# Minibinder substitutions against a bacterial DUF192 domain-containing protein

Target sequence: MLSPVLAKADCVNVRLGAAGEVYCLELADTGQAHKTGLQGRRSLSKFGGMLFVFPDDAPRVMWMKNTRMTLDIIFLDNEGTIRNLASRVSPSKIKLFSSARYVIELAGGTAEKLDLWPGDKVLLPHHQEGGS

Starting binder: EEEEEEELYLFIFVVISISERDGRLRVQLLVYFIDEDGTEKAELSLPVSPNGSVSYPFAYDDGDAQAIVTIYVFVDE

Computed backbone of the complex, before any changes:
Amino acid sequence: MLSPVLAKADCVNVRLGAAGEVYCLELADTGQAHKTGLQGRRSLSKFGGMLFVFPDDAPRVMWMKNTRMTLDIIFLDNEGTIRNLASRVSPSKIKLFSSARYVIELAGGTAEKLDLWPGDKVLLPHHQEGGS
Amino acid sequence: EEEEEEELYLFIFVVISISERDGRLRVQLLVYFIDEDGTEKAELSLPVSPNGSVSYPFAYDDGDAQAIVTIYVFVDE
């Protein structure tokens, strides 16, 4: 049996929407990565975005400071269920508050294209106890 | 302790729609924040139950302005 290859993956693959389209999401799982987010980005690749991973399902603040594109922001609970989402959020001083274990950021308008709703479940790879 | 200049902030909340799918309701809410620097906005999709409510808190900048919006949904029979 071959060992899993955990080296240098550039993204986490996540299926989104009813058709299960695969998105390649950049991982943000440290405090520094959380603060950086997608700052300075003018665009994302066609199936790109960012997956924020937090240690627990707790109140989060998402802020569009220093972003250069509109984003869709999706707040997910421990089970990957969408709690709520904000669409086409421009750079702004408004802070978005929601409890979340995971947050997904996509190019603005993507969540509408995928018809994502609160209550939809997103399957996240390898989010088990003891996983890396 | 010096006197601070008072700033005026306005939150405007607009319910765009209430939609149903698989027995669940979704409220789409457009939020405007208006101050001397201009207008900023966000669009939210929130879950709600029939004859229930949903609340969403906002803060502007570092908490200089705060609001909580609560939407009550009533179903007539």
């Amino acid at each position: 049996m071959l060992s899993p290859v955990l080296a240098k993956a550039d993204c986490v693959n996540v299926r989104l929407g009813a058709a299960g389209e695969v998105y390649c999401l950049e991982l943000a799982d440290t405090g520094q990565a959380h603060k950086t987010g997608l700052q300075g980005r003018r665009s994302l690749s066609k199936f790109g975005g960012m997956l924020f991973v937090f240690p627990d399902d707790a109140p989060r603040v998402m802020w569009m400071k220093n972003t250069r594109m509109t984003l869709d922001i999706i707040f997910l609970d421990n089970e990957g269920t969408i709690r709520n989402l904000a669409s086409r959020v421009s750079p702004s001083k408004i802070k978005l508050f929601s409890s979340a274990r995971y947050v997904i950021e996509l190019a603005g308008g993507t969540a509408e294209k995928l018809d994502l709703w609160p209550g939809d479940k997103v399957l996240l790879p390898h989010h088990q106890e003891g996983g890396s | 302790e010096e006197e601070e200049e008072e700033e005026l902030y306005l939150f405007i909340f607009v319910v765009i729609s209430i939609s149903e799918r698989d027995g669940r309701l979704r409220v789409q809410l457009l939020v405007y924040f208006i101050d001397e620097d201009g207008t900023e906005k966000a669009e939210l999709s929130l879950p709600v139950s029939p004859n229930g409510s949903v609340s969403y808190p906002f803060a502007y900048d570092d908490g200089d302005a705060q609001a909580i919006v609560t939407i009550y949904v009533f179903v007539d029979e």

All structures and binding outcomes here are computer predictions, not measurements.

## Around target W117 and P118

Q: What does R24M+P47N do to the starting binder, the first parent?

A: Predicted affinity is lower. In the binder's third strand, P47 rests against target R83 and P118, whereas N47 keeps only P118. In the second, M24 gives up the arginine's faint contact with target W117 and G119. Either loss could matter.

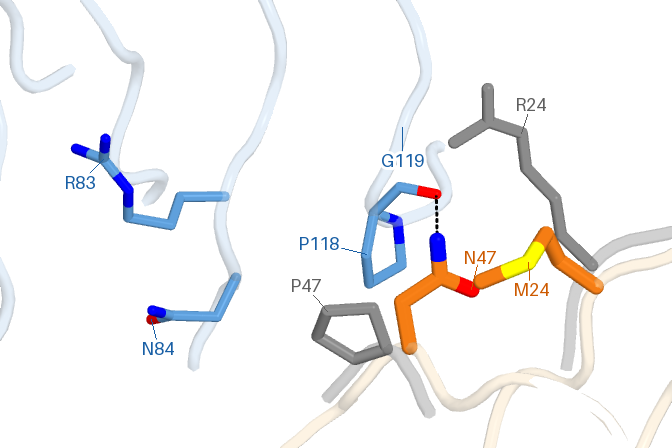
P47N and R24M near target R83, P118 and G119, with old side chains gray, new ones orange and target residues blue. Here and below, any dashes link polar atoms that lie close in one sampled model; some don't hold up in repeat predictions, and the text doesn't count them.

Q: How does E20S+R26S compare?

A: The calculation disfavors it. Binder R26, in the second strand, spans target W117 and P118, but the short serine reaches only W117. Position 20, in the first strand, grazes W117 either way, making lost reach at 26 the more visible explanation.

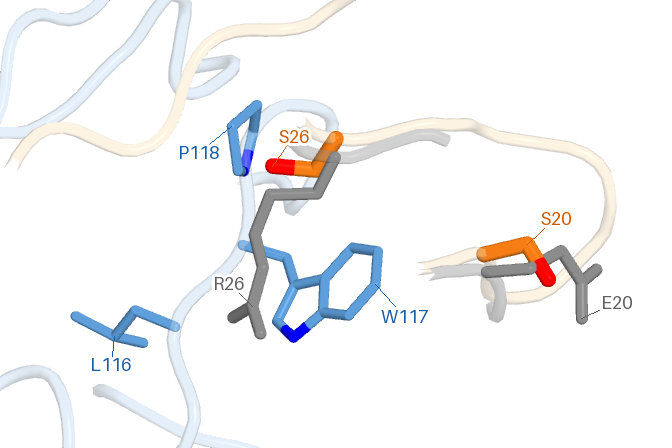
R26S and E20S beside target L116, W117 and P118.

Q: What follows from F33R+L44G+S45A?

A: The combination is predicted to be harmful. Binder R33 still meets target I94, but G44 loses the leucine's contact with target A86, and glycine generally destabilizes strands. The binder slides, position 45 trading its backbone hydrogen bond with target L85 for one with S87, while binder S19 and R21 leave target W117.

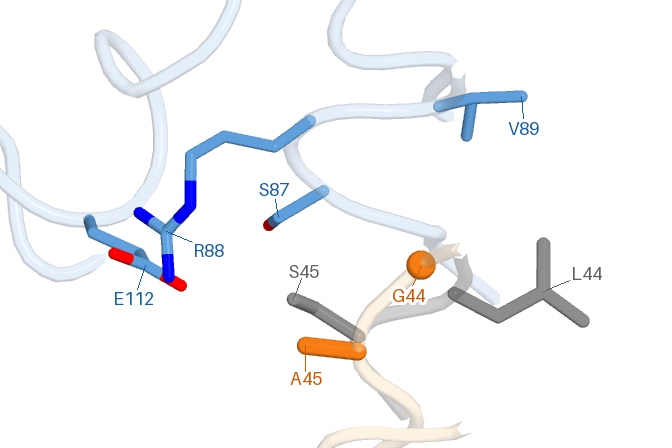
S45A and L44G near target S87, R88 and V89, with the old binder overlaid on the new pose.

Q: And R26H+F33P+P47S?

A: Predicted affinity falls. Each substitution gives something up: binder H26 loses target P118, P33 loses I94, and S47 loses R83. Proline also lacks the backbone NH used in strand pairing, so it may disturb the binder's second strand.

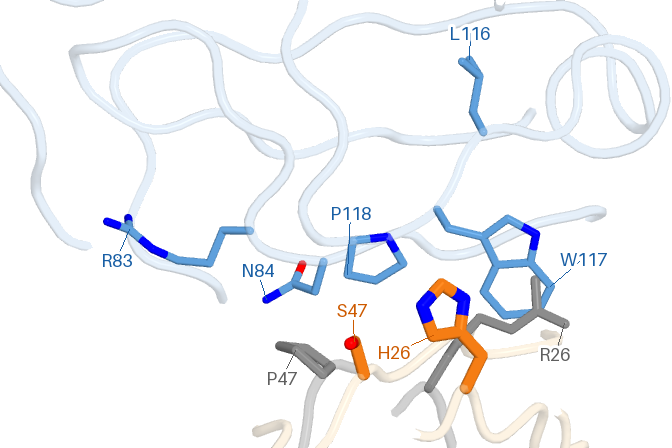
R26H and P47S near target R83, W117 and P118.

## The strands facing target N84 to F97

Q: What happens with S19A+Y56V?

A: The pair is predicted to be harmless, with no clear gain, and the parent stays. Binder A19 touches target W117 as serine did. In the fourth strand, V56 loses the tyrosine's contact and hydrogen bond with target F97. These may be dispensable, or offset by a new backbone bond between binder K41 and target S90.

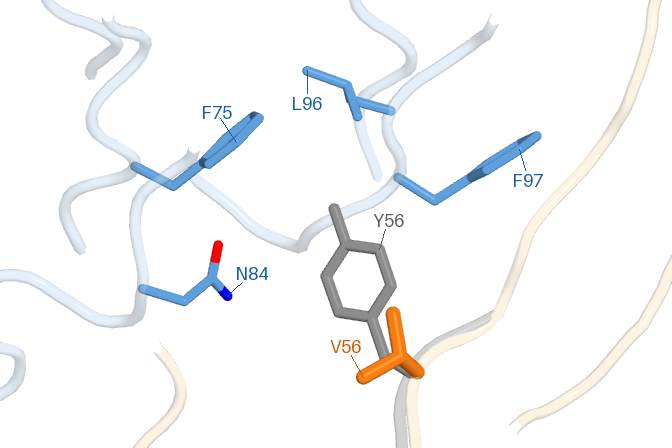
Y56V near target N84, L96 and F97.

Q: What is the effect of A42M+I71V?

A: The calculation favors it, and it becomes the parent. Binder A42, in the third strand, makes no lasting contact, whereas methionine reaches target V89 and L96. Covering these hydrophobic side chains plausibly explains the gain. Position 71, in the fifth strand, stays off the target, though its contribution is not tested separately.

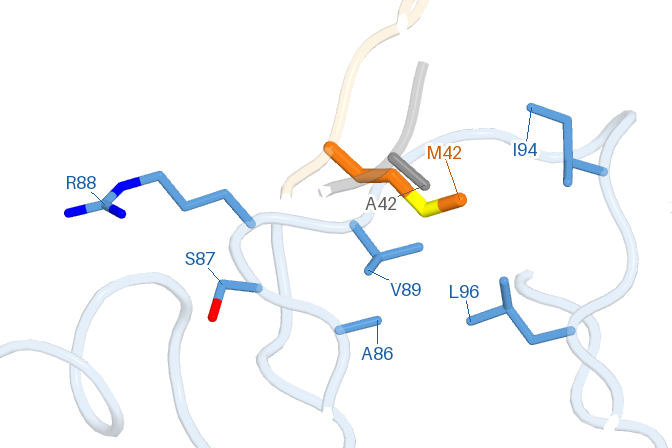
A42M among target V89, I94 and L96.

Q: How does R24Q+K41R+L46I fare on this parent?

A: Predicted affinity is lower. Binder Q24 hydrogen-bonds to target W117 but cannot keep this parent's salt bridge from R24 to target D120. The binder repositions, R41 bonding to target S92 and position 46 moving from target N84 to A86. Binder R21 also loses D120, so weaker charge pairing may contribute.

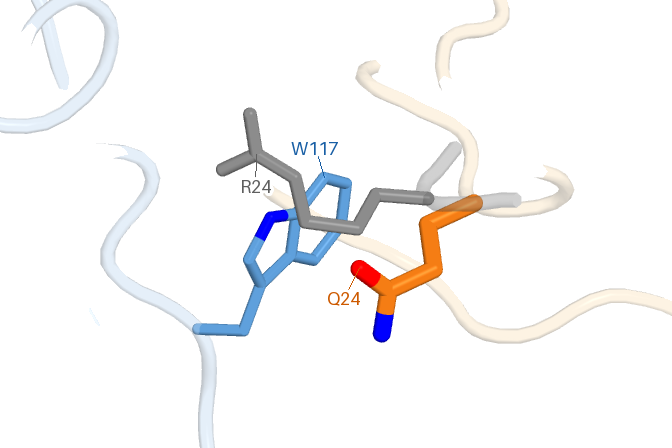
R24Q beside target W117, with the old binder overlaid on the new pose.

Q: What about M42N+L46G?

A: It is strongly disfavored by the calculation. The shorter, polar binder N42 only brushes target V89 and loses L96, while G46 gives up the leucine's packing against target N84. Stripping hydrophobic bulk from both ends of this stretch probably loosens the third strand's fit.

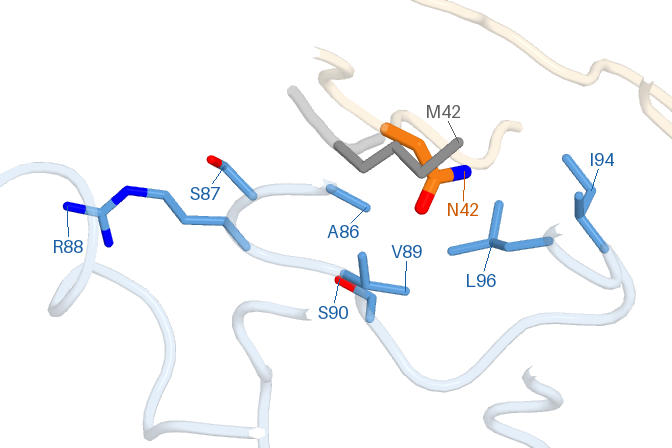
M42N near target V89, I94 and L96.

Q: What does F58M+Q66E bring?

A: Predicted affinity is higher, and both substitutions enter the parent. The contacts explain little: in the fourth strand, binder F58 lies against target L96, while M58 merely skims K95 and F97, and position 66 stays off the target. Flexible methionine may let its neighbors settle, since binder Y56 gains target L96 and Y60 gains I94.

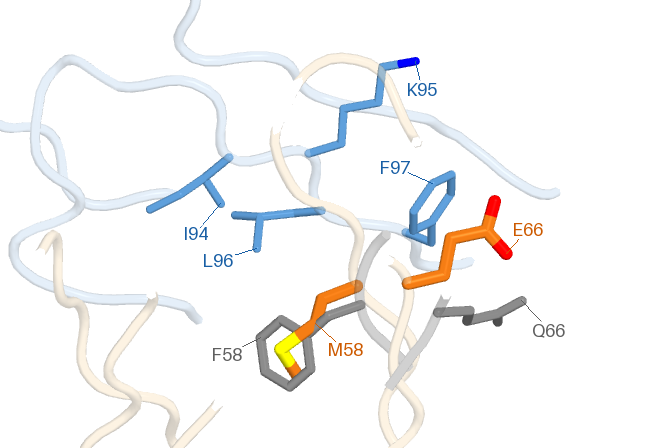
F58M and Q66E, with target I94, K95, L96 and F97.

Q: How does M42F+Y60V compare?

A: Predicted affinity is essentially unchanged, so neither is kept. Binder F42 retains target V89 and L96 and adds I94, suggesting room for another large hydrophobic residue. In the loop, V60 loses most of the tyrosine's contact with target K93 and I94. The effects could cancel.

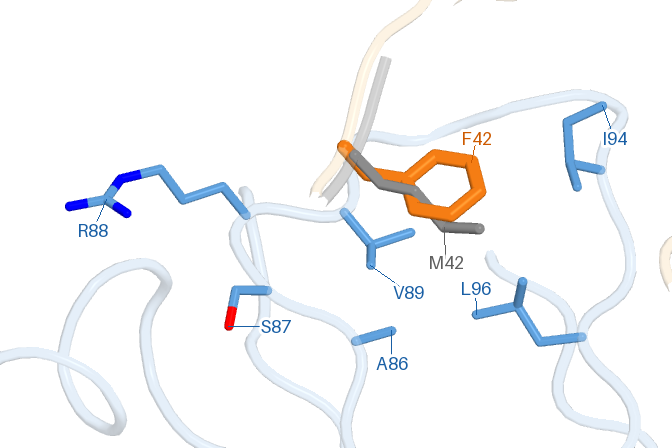
M42F among target V89, I94 and L96.

Q: What results from Y56Q+P57M+I68T?

A: The calculation is indifferent, and the parent stands. Binder Q56 exchanges the ring's packing against target N84 and L96 for hydrogen bonds to N84 and the F97 backbone. M57, with the NH that proline lacks, also bonds to that backbone, while T68 stays off the target. Lost salt bridges, binder R21 to target D120 and binder D62 to target K95, may offset these gains.

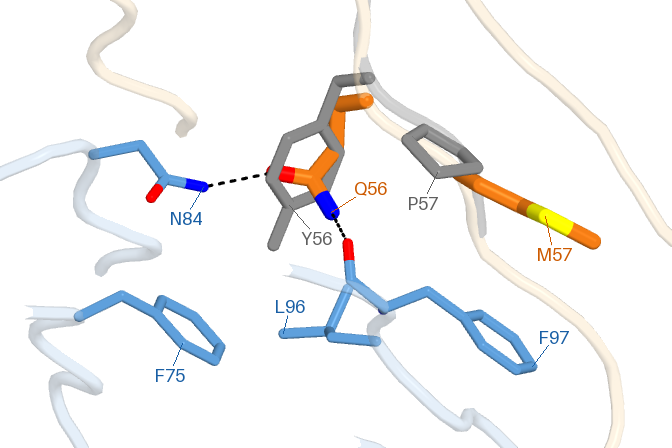
Y56Q and P57M near target N84, L96 and F97.

## Across the binder's sheet

Q: What does R26Y+S45N do?

A: It is predicted to be very harmful. Binder Y26 keeps target W117 and P118 and adds a hydrogen bond. N45, however, turns to those same residues and loses the serine's backbone bond with target L85, while binder L46 leaves target N84. Disrupted strand pairing is the likelier cause, though neither substitution is isolated.

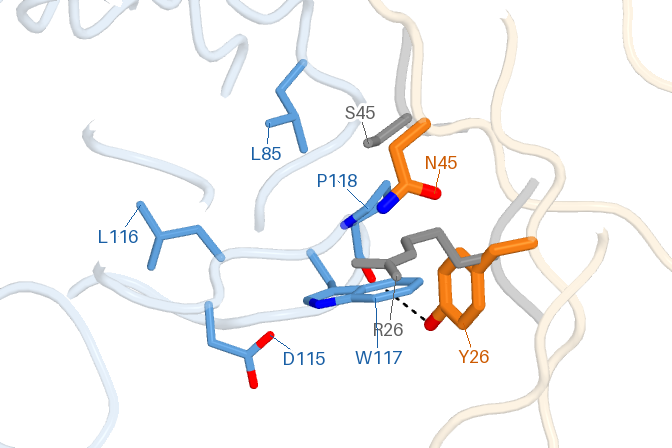
S45N and R26Y near target L85, W117 and P118.

Q: What comes of R21Y+E40I+L44W?

A: Predicted affinity is far lower, and the binder cannot be placed reliably, so its new contacts are unknown. In the parent, binder R21 forms salt bridges with target D115 and D120, E40 touches target S92, and L44 sits against target A86. Lost charge or crowding by tryptophan could be responsible.

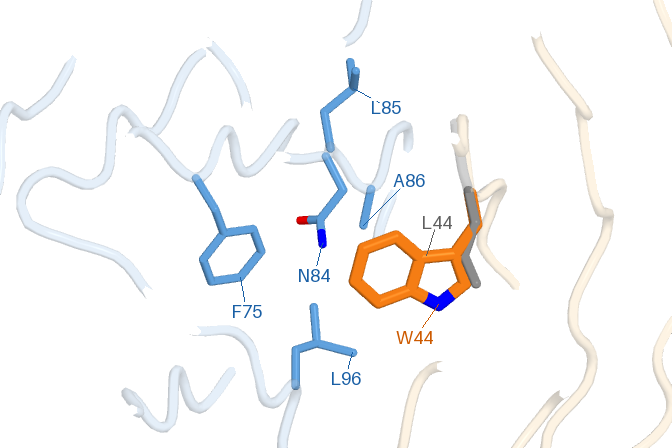
L44W with target N84, L85, A86 and L96.

Q: Where does E20I+Y56S leave the binder?

A: It is disfavored by the calculation. Binder S56 loses the tyrosine's contacts with target N84 and L96, and position 20 still only grazes target W117. Valine at 56 also lacks contacts yet is tolerated in an earlier parent, so serine's weaker strand preference, or losing E20, may matter too.

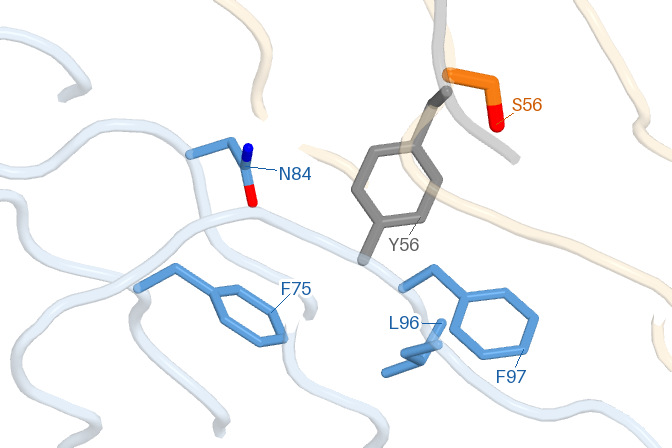
Y56S near target N84, L96 and F97.

Q: What happens with K41E+Y56Q+A59G?

A: Predicted affinity rises, making this the parent. Binder E41 forms a backbone hydrogen bond to target S92, and Q56 touches target L96 and bonds to the F97 backbone. G59 loses F97 but keeps its backbone pairing with target K95.

The binder also moves: S19 and R21 leave target W117, binder R24 engages target D115 and W117, and binder R26 meets target E112. The new fit may explain the gain, but no single substitution can be credited, and Q56 appears earlier without net benefit.

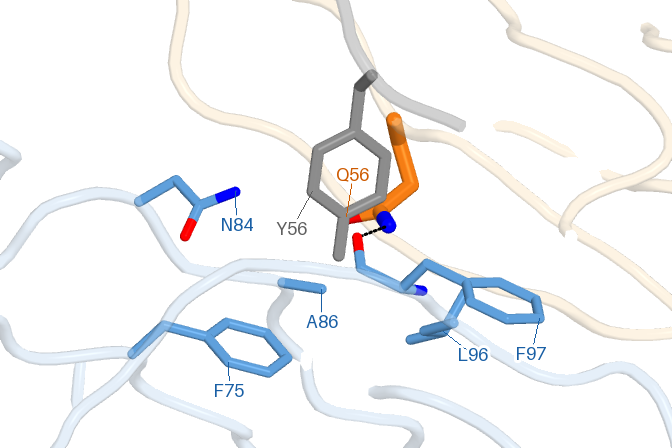
Y56Q near target N84, L96 and F97.

Q: What does F11N+E40M+E43D do to this parent?

A: The calculation disfavors it heavily. Binder M40 still touches target S92 and I94 but cannot make the glutamate's hydrogen bonds to S92 and the K93 backbone. Position 43 switches backbone partner from target S90 to S87, and N11, in the first strand, loses a faint contact with target I94. The binder slips toward its earlier placement, perhaps because E40 helps anchor the newer one.

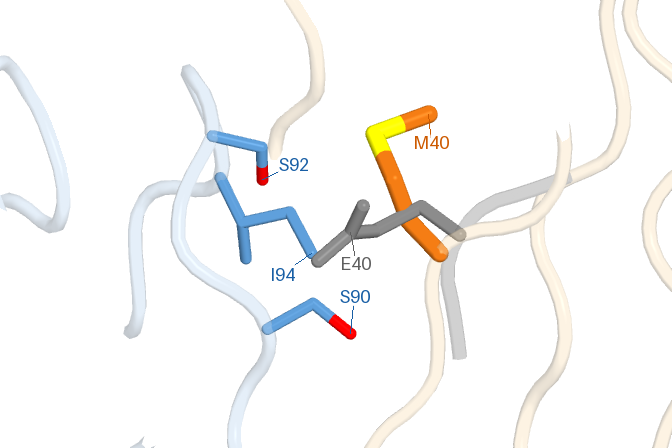
E40M near target S90, S92 and I94, with the old binder overlaid on the new pose.

## The whole interface

The best design carries K41E+A42M+Y56Q+F58M+A59G+Q66E+I71V. Its predicted affinity is far higher than the starting binder's, and its interface is modelled with confidence.

Final binder: EEEEEEELYLFIFVVISISERDGRLRVQLLVYFIDEDGTEEMELSLPVSPNGSVSQPMGYDDGDAEAIVTVYVFVDE

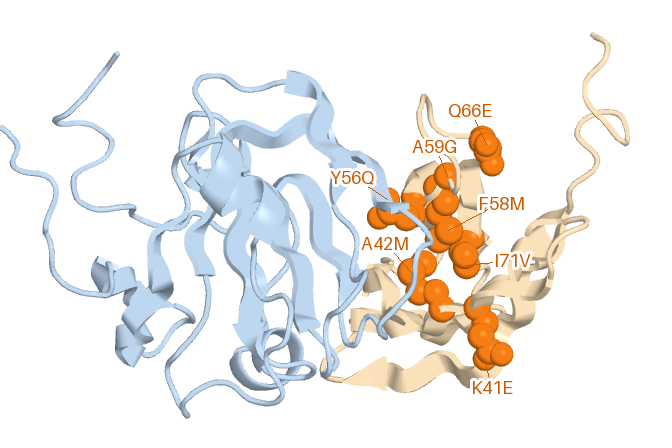
The final complex, target pale blue and binder pale orange, with side chains that differ from the start as orange spheres.

Q: What does this target want from a binder?

A: The predictions favor strands that pair with its exposed backbone: binder 43 and 45 with target S90 and S87, and binder 57 and 59 with target F97 and K95. Between these strands, target V89, I94 and L96 suit hydrophobic side chains, notably methionine or phenylalanine at binder 42, supported by V31, F33, L44, M58 and Y60. Binder L46 covers target A86, and P47 meets target L85, W117 and P118.

At the edges, the favored design has glutamate at 40 to hydrogen-bond with target S92 and K93, and arginines at 24 and 26 facing target D115, W117 and E112. Position 56 tolerates several side chains, with glutamine offering a hydrogen bond.

The calculation disfavors designs with a short polar residue at 42, glycine at 44 or 46, tryptophan at 44, asparagine at 45, or replacements for R26, E40 or P47. Each comes with other substitutions, so these cautions are inferences from combinations.